Side-chain requirements of a minibinder for an Enterobacterales antitoxin domain

A site that mixes aromatic and aliphatic side chains with carboxylates and exposed backbone poses a chemical problem: a binder has to cover the nonpolar surface while compensating any polar group that it takes out of water. The target here, an antitoxin Xre/MbcA/ParS-like toxin-binding domain-containing protein from Enterobacterales, presented such a site to a 94-residue helical minibinder. All structures and binding outcomes described below were computed rather than measured.

Target sequence: MSGVGSLNREDVHQLATQLFEGNESAAQKWCHEPNRALRWQPPEELMGSESGIQTVIALITRLEQGVYS

Starting binder sequence: VSEELRRNLREAAGILRRHMGESSAFVVEVLVRAIVEEPDEGKADRLEKLLRKPHKMLARSARTREEIRAARDMRRLVEAILREARRLVAEANQ

Computed backbone of the complex, before any changes:
């Protein structure tokens, strides 16, 4: 069950990189800075759990759609 | 890159930071840089998608004179930024 089909930290980093047009440096900066939408936690801090990963993915999806936080 | 584009982006990003959040401003800044470095229609379309909603949201929620000014400025800035982005794409296709 785990490991196959599970989203992980690397999957989120790839999505963040896509958000920033392939700019890996910008994606890493974004992932490590405190984020108001995440109660001022960096996205990276949330990626230790499945629910945290889903929360960050939802935020990325909103930013892709032009919904700002 | 034109001085006008840099000035307009700086001002628009400032409005986004104050009213929408740092993430929104940063995404737009990185996308505009990407358009300047390698113009293509897909990036310009995405920029338009990202920028059209902010001025509508600002106008709907504006209550103070500063917020009303920001909404008006954002509308004008968005139009100018998108015009320049489309020009760069057109230029690159020649």

In the starting model, F26, V27 and V30 on binder helix 2 gathered around target F20, while binder S23 hydrogen-bonded to target W30 and N35. R46 on binder helix 3 paired with target E21 and E64, and binder M20, S24 and P54 lay against target Y68. Each mutant was made from, and compared with, the best design so far, termed the current lead. All replacements were in the binder.

K53T, on helix 3, was predicted to be highly detrimental to binding. The lysine had only grazed target G66 and V67, yet the mutant could not be placed reliably on the target. Such light contacts did not explain the loss.

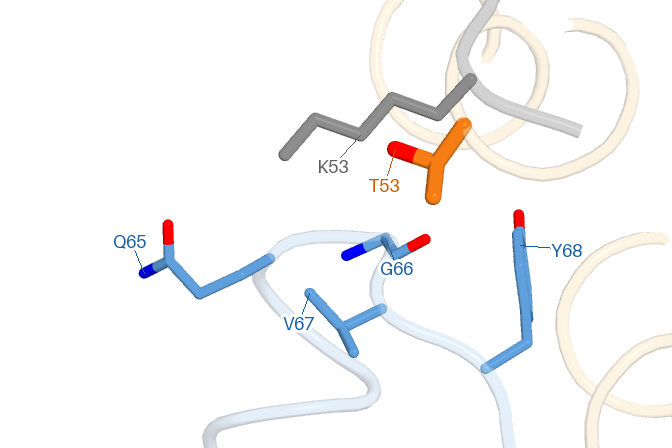
K53T laid onto the lead's pose near target G66 and V67, with the old side chain in gray, the new one in orange and target residues in blue. Throughout, dashed lines are the polar contacts of just the one model drawn; the text counts only contacts that most of the models share.

G21S, F26N and K49Y were evaluated together, and the prediction was strongly unfavorable. Binder F26 had rested against target F20, A26 and W30, loop residue G21 had brushed target S69, and K49 on helix 3 had met target Q65. No dependable complex emerged. Exchanging an aromatic ring for a small amide in a nonpolar patch was a plausible cause, although it was not tested alone.

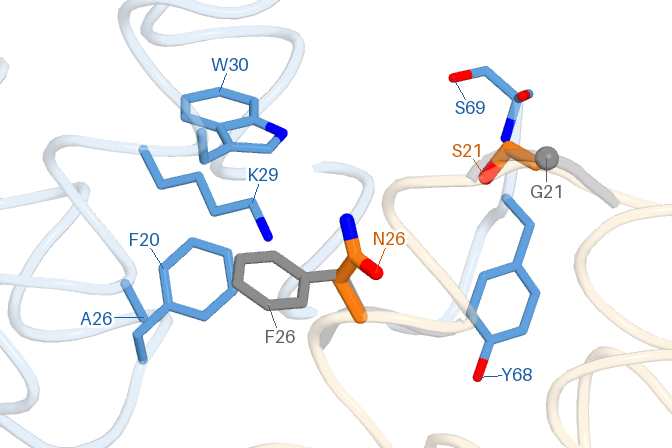
F26N and G21S laid onto the lead's pose, with target F20, A26, W30 and S69.

After K53N, the binder was expected to hold the target far more loosely than the current lead did. As with threonine, the binding mode became uncertain. The lysine's length or charge may have mattered in this background, but its marginal contact with target G66 and V67 offered little evidence.

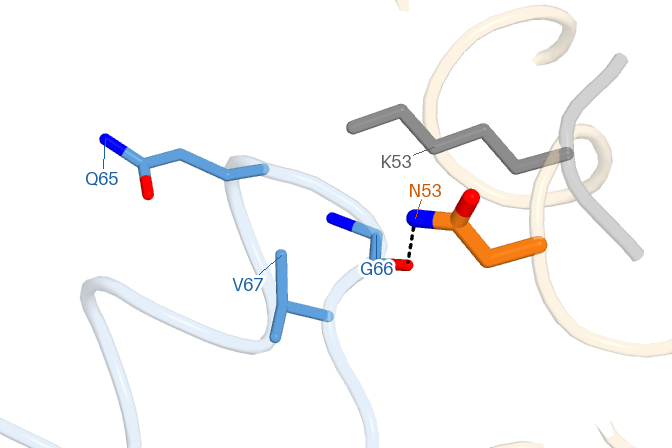
K53N beside target Q65, G66 and V67.

The S23T mutant lost much of its predicted affinity. Threonine kept the serine's hydrogen bonds to target W30 and N35 and its contact with target L63. It also packed against target W30, and binder F26 reached target K29. The contacts therefore did not account for the result, though a β-branched residue may have fitted this part of helix 2 poorly.

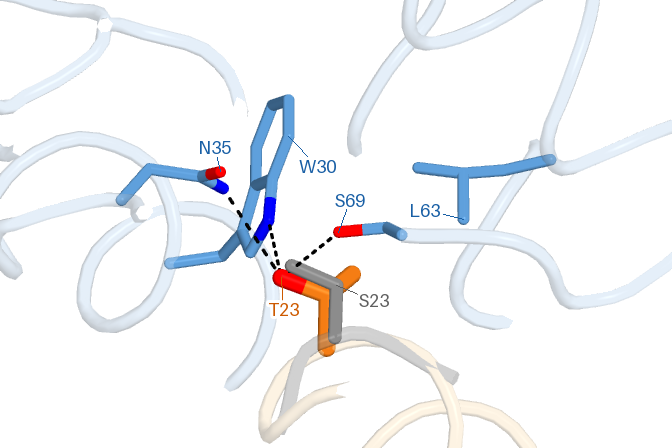
S23T among target W30, N35 and L63.

In combination, S23E, V27Y and P54I appeared to hurt modelled binding severely. Larger side chains replaced both the hydrogen-bonding serine and the valine that had sat against target L19 and F20, while helix 3 lost the proline next to target Y68. Crowding was a reasonable inference, but there was no trustworthy structure to confirm it.

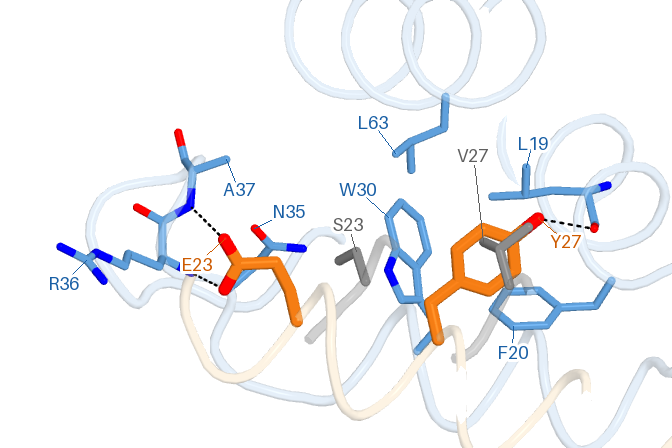
S23E and V27Y with target L19, F20, W30, N35 and L63.

Computed against the current lead, V28A on helix 2 was strongly negative for binding. The valine had just reached target Y68, whereas alanine made no lasting target contact. Elsewhere, binder R46 lost its salt bridge with target E64, and binder K49 left target Q65. The valine may thus have helped to keep helices 2 and 3 in position.

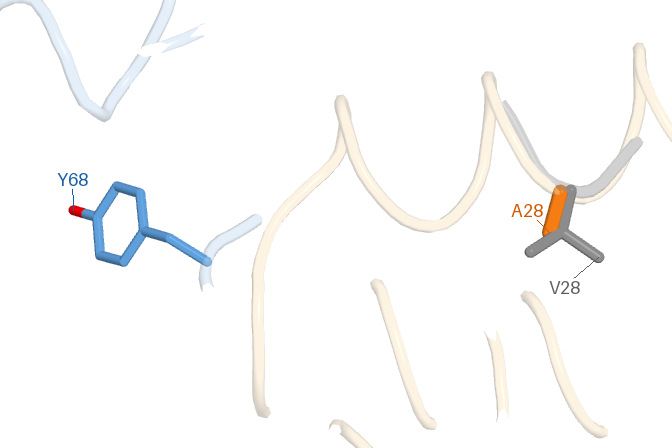
V28A near target Y68.

Together, S23N, K49G and L51Y were predicted to be very damaging to binding. The mutant's position on the target was unresolved. Asparagine may not have reproduced the serine's bonds to target W30 and N35, and glycine, a poor helix former, removed the side chain that had met target Q65. Binder L51 had made no consistent target contact.

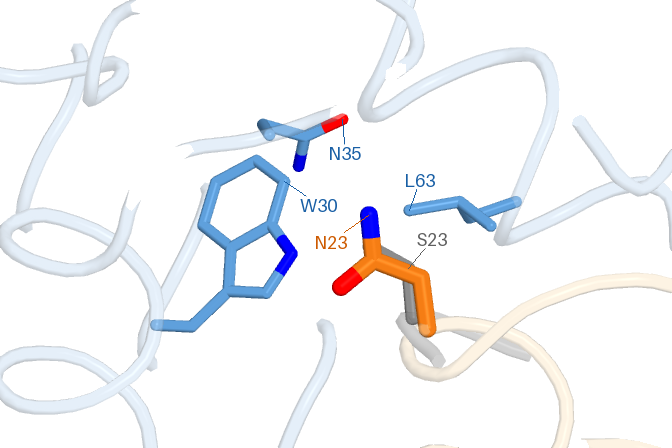
S23N laid onto the lead's pose beside target W30, N35 and L63.

When A34L on helix 2 was evaluated, the computed verdict was highly unfavorable. The alanine had packed against target E21, and no convincing complex was obtained with leucine. A bulkier group may have been hard to accommodate beside that carboxylate.

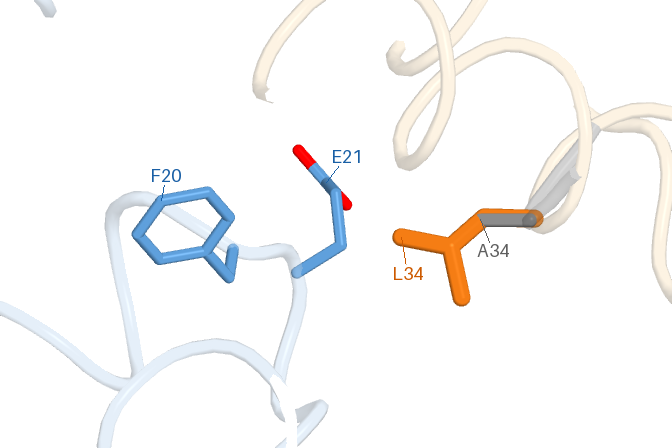
A34L laid onto the lead's pose near target F20 and E21.

With G21Y, L31N and R46L, the binder's predicted hold was much looser than that of the current lead. Binder R46 had formed salt bridges with target E21 and E64 and a hydrogen bond to the backbone of target L19, while binder L31 had lain against target E21. The mutant adopted a different orientation, with its N31 and L46 at target T61 and its Y21 making no lasting contact. Loss of the cation facing the acidic residues may have contributed.

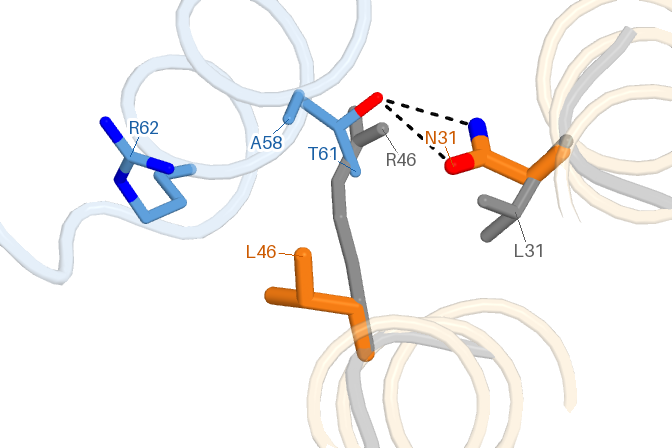
R46L and L31N near target A58, T61 and R62, with the old binder laid onto the new pose.

The R46P mutant suffered a large loss of computed affinity. Proline could supply none of the arginine's bonds to target L19, E21 and E64, and it was also liable to distort helix 3. Without a reliable model of the complex, these effects could not be separated.

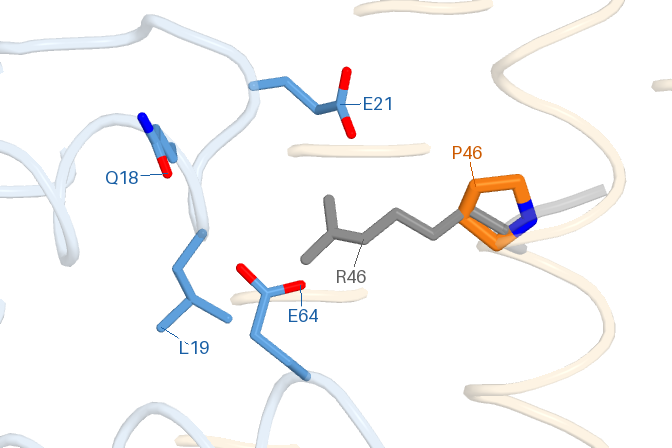
R46P laid onto the lead's pose with target L19, E21 and E64.

Combining M20L, S24M and V30W seemed to impair predicted binding greatly. M20 on helix 1 and S24 on helix 2 had both touched target Y68, and binder V30 had fitted against target F20, N23 and A26. An indole may have been too large for that space, but the mutant had no well-defined placement, and any of the replacements could have contributed.

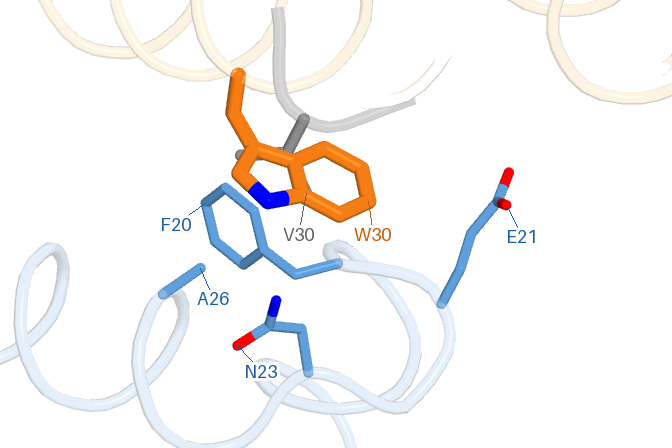
V30W with target F20, N23 and A26.

Relative to the current lead, the computed outcome of L31R, K49R and K53N was strongly positive for binding. Where leucine had merely rested against target E21, R31 on helix 2 added salt bridges with target E21 and E64 and a hydrogen bond to the backbone of target L19. Binder R46 gave up its bonds to target L19 and E64, while binder K43 reached target E21 and binder F26 reached target K29. The new R49 and N53 only skimmed the target around Q65. Because K53N alone had fared badly, charge pairing by R31 was the likeliest explanation, although no mutant isolated it. All three replacements were carried forward in the new lead.

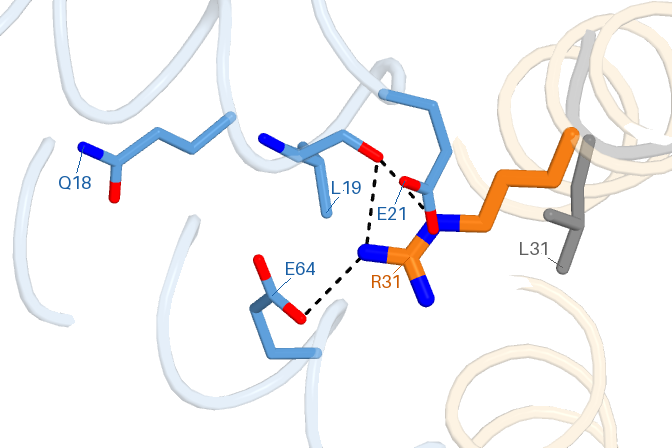
L31R with target L19, E21 and E64.

Applied to this lead, S23R, V30S and R31V were predicted to be severely detrimental to binding. Valine could not reproduce the arginine's bonds to target L19, E21 and E64, serine offered less nonpolar surface to target F20, and a long cation replaced the small hydroxyl side chain beside target W30. Any of these might have explained why no credible complex was found.

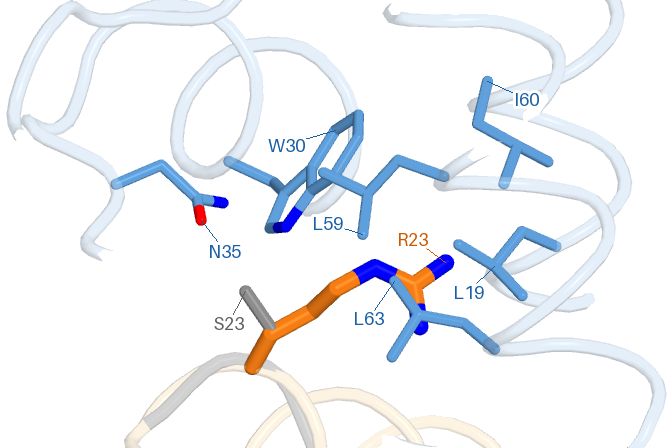
S23R laid onto the lead's pose near target W30, N35 and L63.

P54Q, on helix 3, was evaluated alone, and the prediction was favorable. The proline had lain against target Y68, whereas glutamine met target G66. Binder N53 also settled against that glycine, and binder M20 and M57 gained contact with target V67, although binder F26 lost target K29. Removing a proline may have let the helix fit the target's C-terminal loop more closely. This mutant became the current lead.

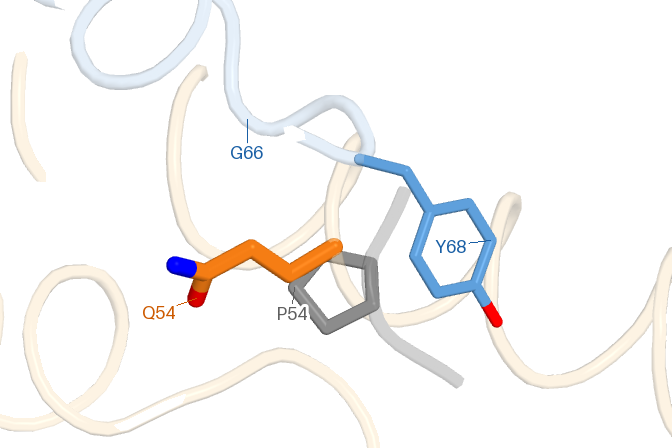
P54Q beside target G66 and Y68.

After S24R, A34Y and S61K, the modelled grip on the target was far weaker than that of the current lead. Binder S24 had scarcely reached target L63, but arginine lay against target L63, V67 and Y68 and bonded to the V67 backbone. The new tyrosine met target E21 and N23. Against these gains, position 61 on helix 3 lost its hydrogen bond to target Y68, binder M20 left target V67, and binder K43 left target E21. The larger side chains may have displaced better interactions than they supplied.

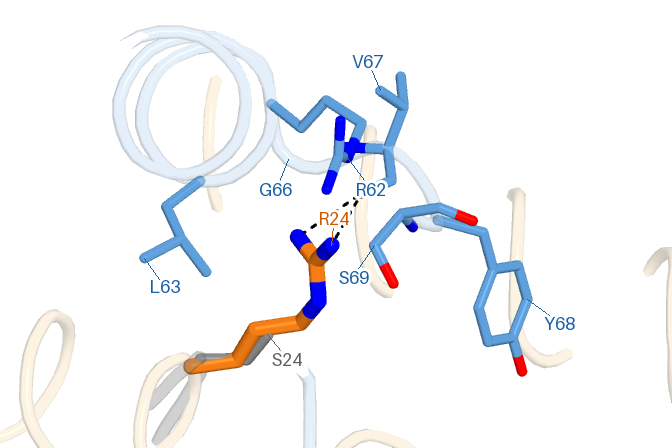
S24R among target L63, V67 and Y68.

Predicted affinity fell sharply in the mutant carrying S24L, F26L and R31M. Methionine only brushed target E21, forfeiting the arginine's salt bridges and backbone hydrogen bond. Binder L26 kept target F20 but no longer reached target A26 or W30, and binder M20 and V30 lost target V67 and A26, respectively. New packing by binder L24 against target L63 and G66 apparently did not compensate, though the individual costs could not be separated.

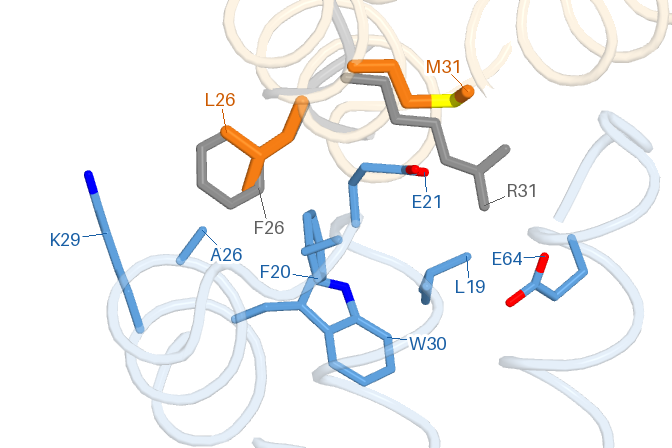
F26L and R31M with target F20, E21, W30 and E64.

A34Y, K43N and N53T appeared to do great harm to computed binding. The tyrosine packed against target E21, but position 43 lost its contact with that glutamate. Binder N53 had hydrogen-bonded to the backbone of target Q65, whereas threonine lay against target R62 and L63. The binder shifted, and its M20 and M57 left target Y68. The result agreed with earlier losses involving a bulky residue at 34 or threonine at 53, without establishing either as the cause.

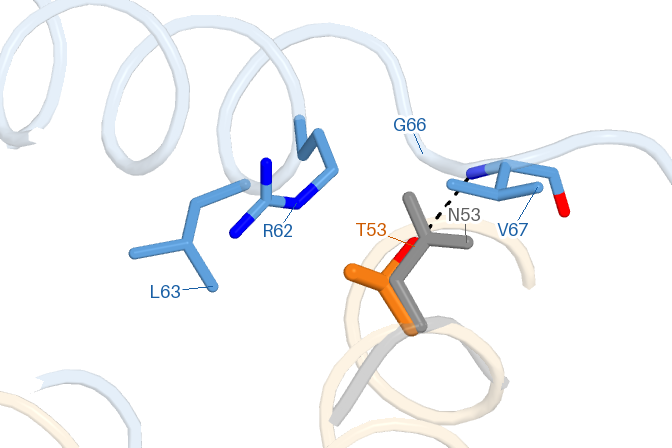
N53T near target R62, L63 and G66, with the old binder laid onto the new pose.

The best design overall carried L31R, K49R, K53N and P54Q. It was predicted to bind far better than the starting binder, and its interface was modelled with confidence.

Final binder sequence: VSEELRRNLREAAGILRRHMGESSAFVVEVRVRAIVEEPDEGKADRLERLLRNQHKMLARSARTREEIRAARDMRRLVEAILREARRLVAEANQ

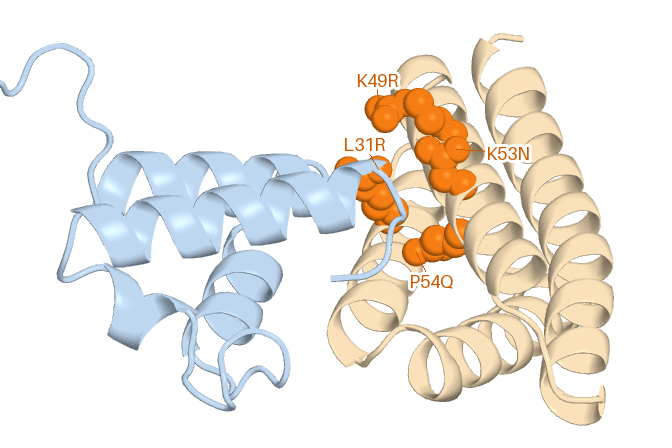
The whole final complex, with the target in pale blue, the binder in pale orange and the side chains that differ from the start as orange spheres.

Taken together, the predictions favored a nonpolar center on binder helix 2, with an aromatic ring at 26 spanning target F20, A26 and W30, and compact valines at 27 and 30 around target F20. They favored serine at binder position 23, bonded to target W30 and N35, where even threonine was costly. The acidic pair, target E21 and E64, was best served by arginine at binder position 31, supported at E21 by binder R46 and K43. Along the target's C-terminal segment, the preferred binder placed M20 and M57 against V67 and Y68, with S61 hydrogen-bonded to that tyrosine and glutamine rather than proline at 54. Asparagine at binder position 53 bonded to the target backbone in this setting, but had been harmful alone. The predictions argued against bulk at binder positions 23 and 34, alanine at 28, proline at 46 and threonine at 53 and, on the weaker evidence of combined replacements, against resizing the nonpolar center or removing the cations that faced the target's glutamates.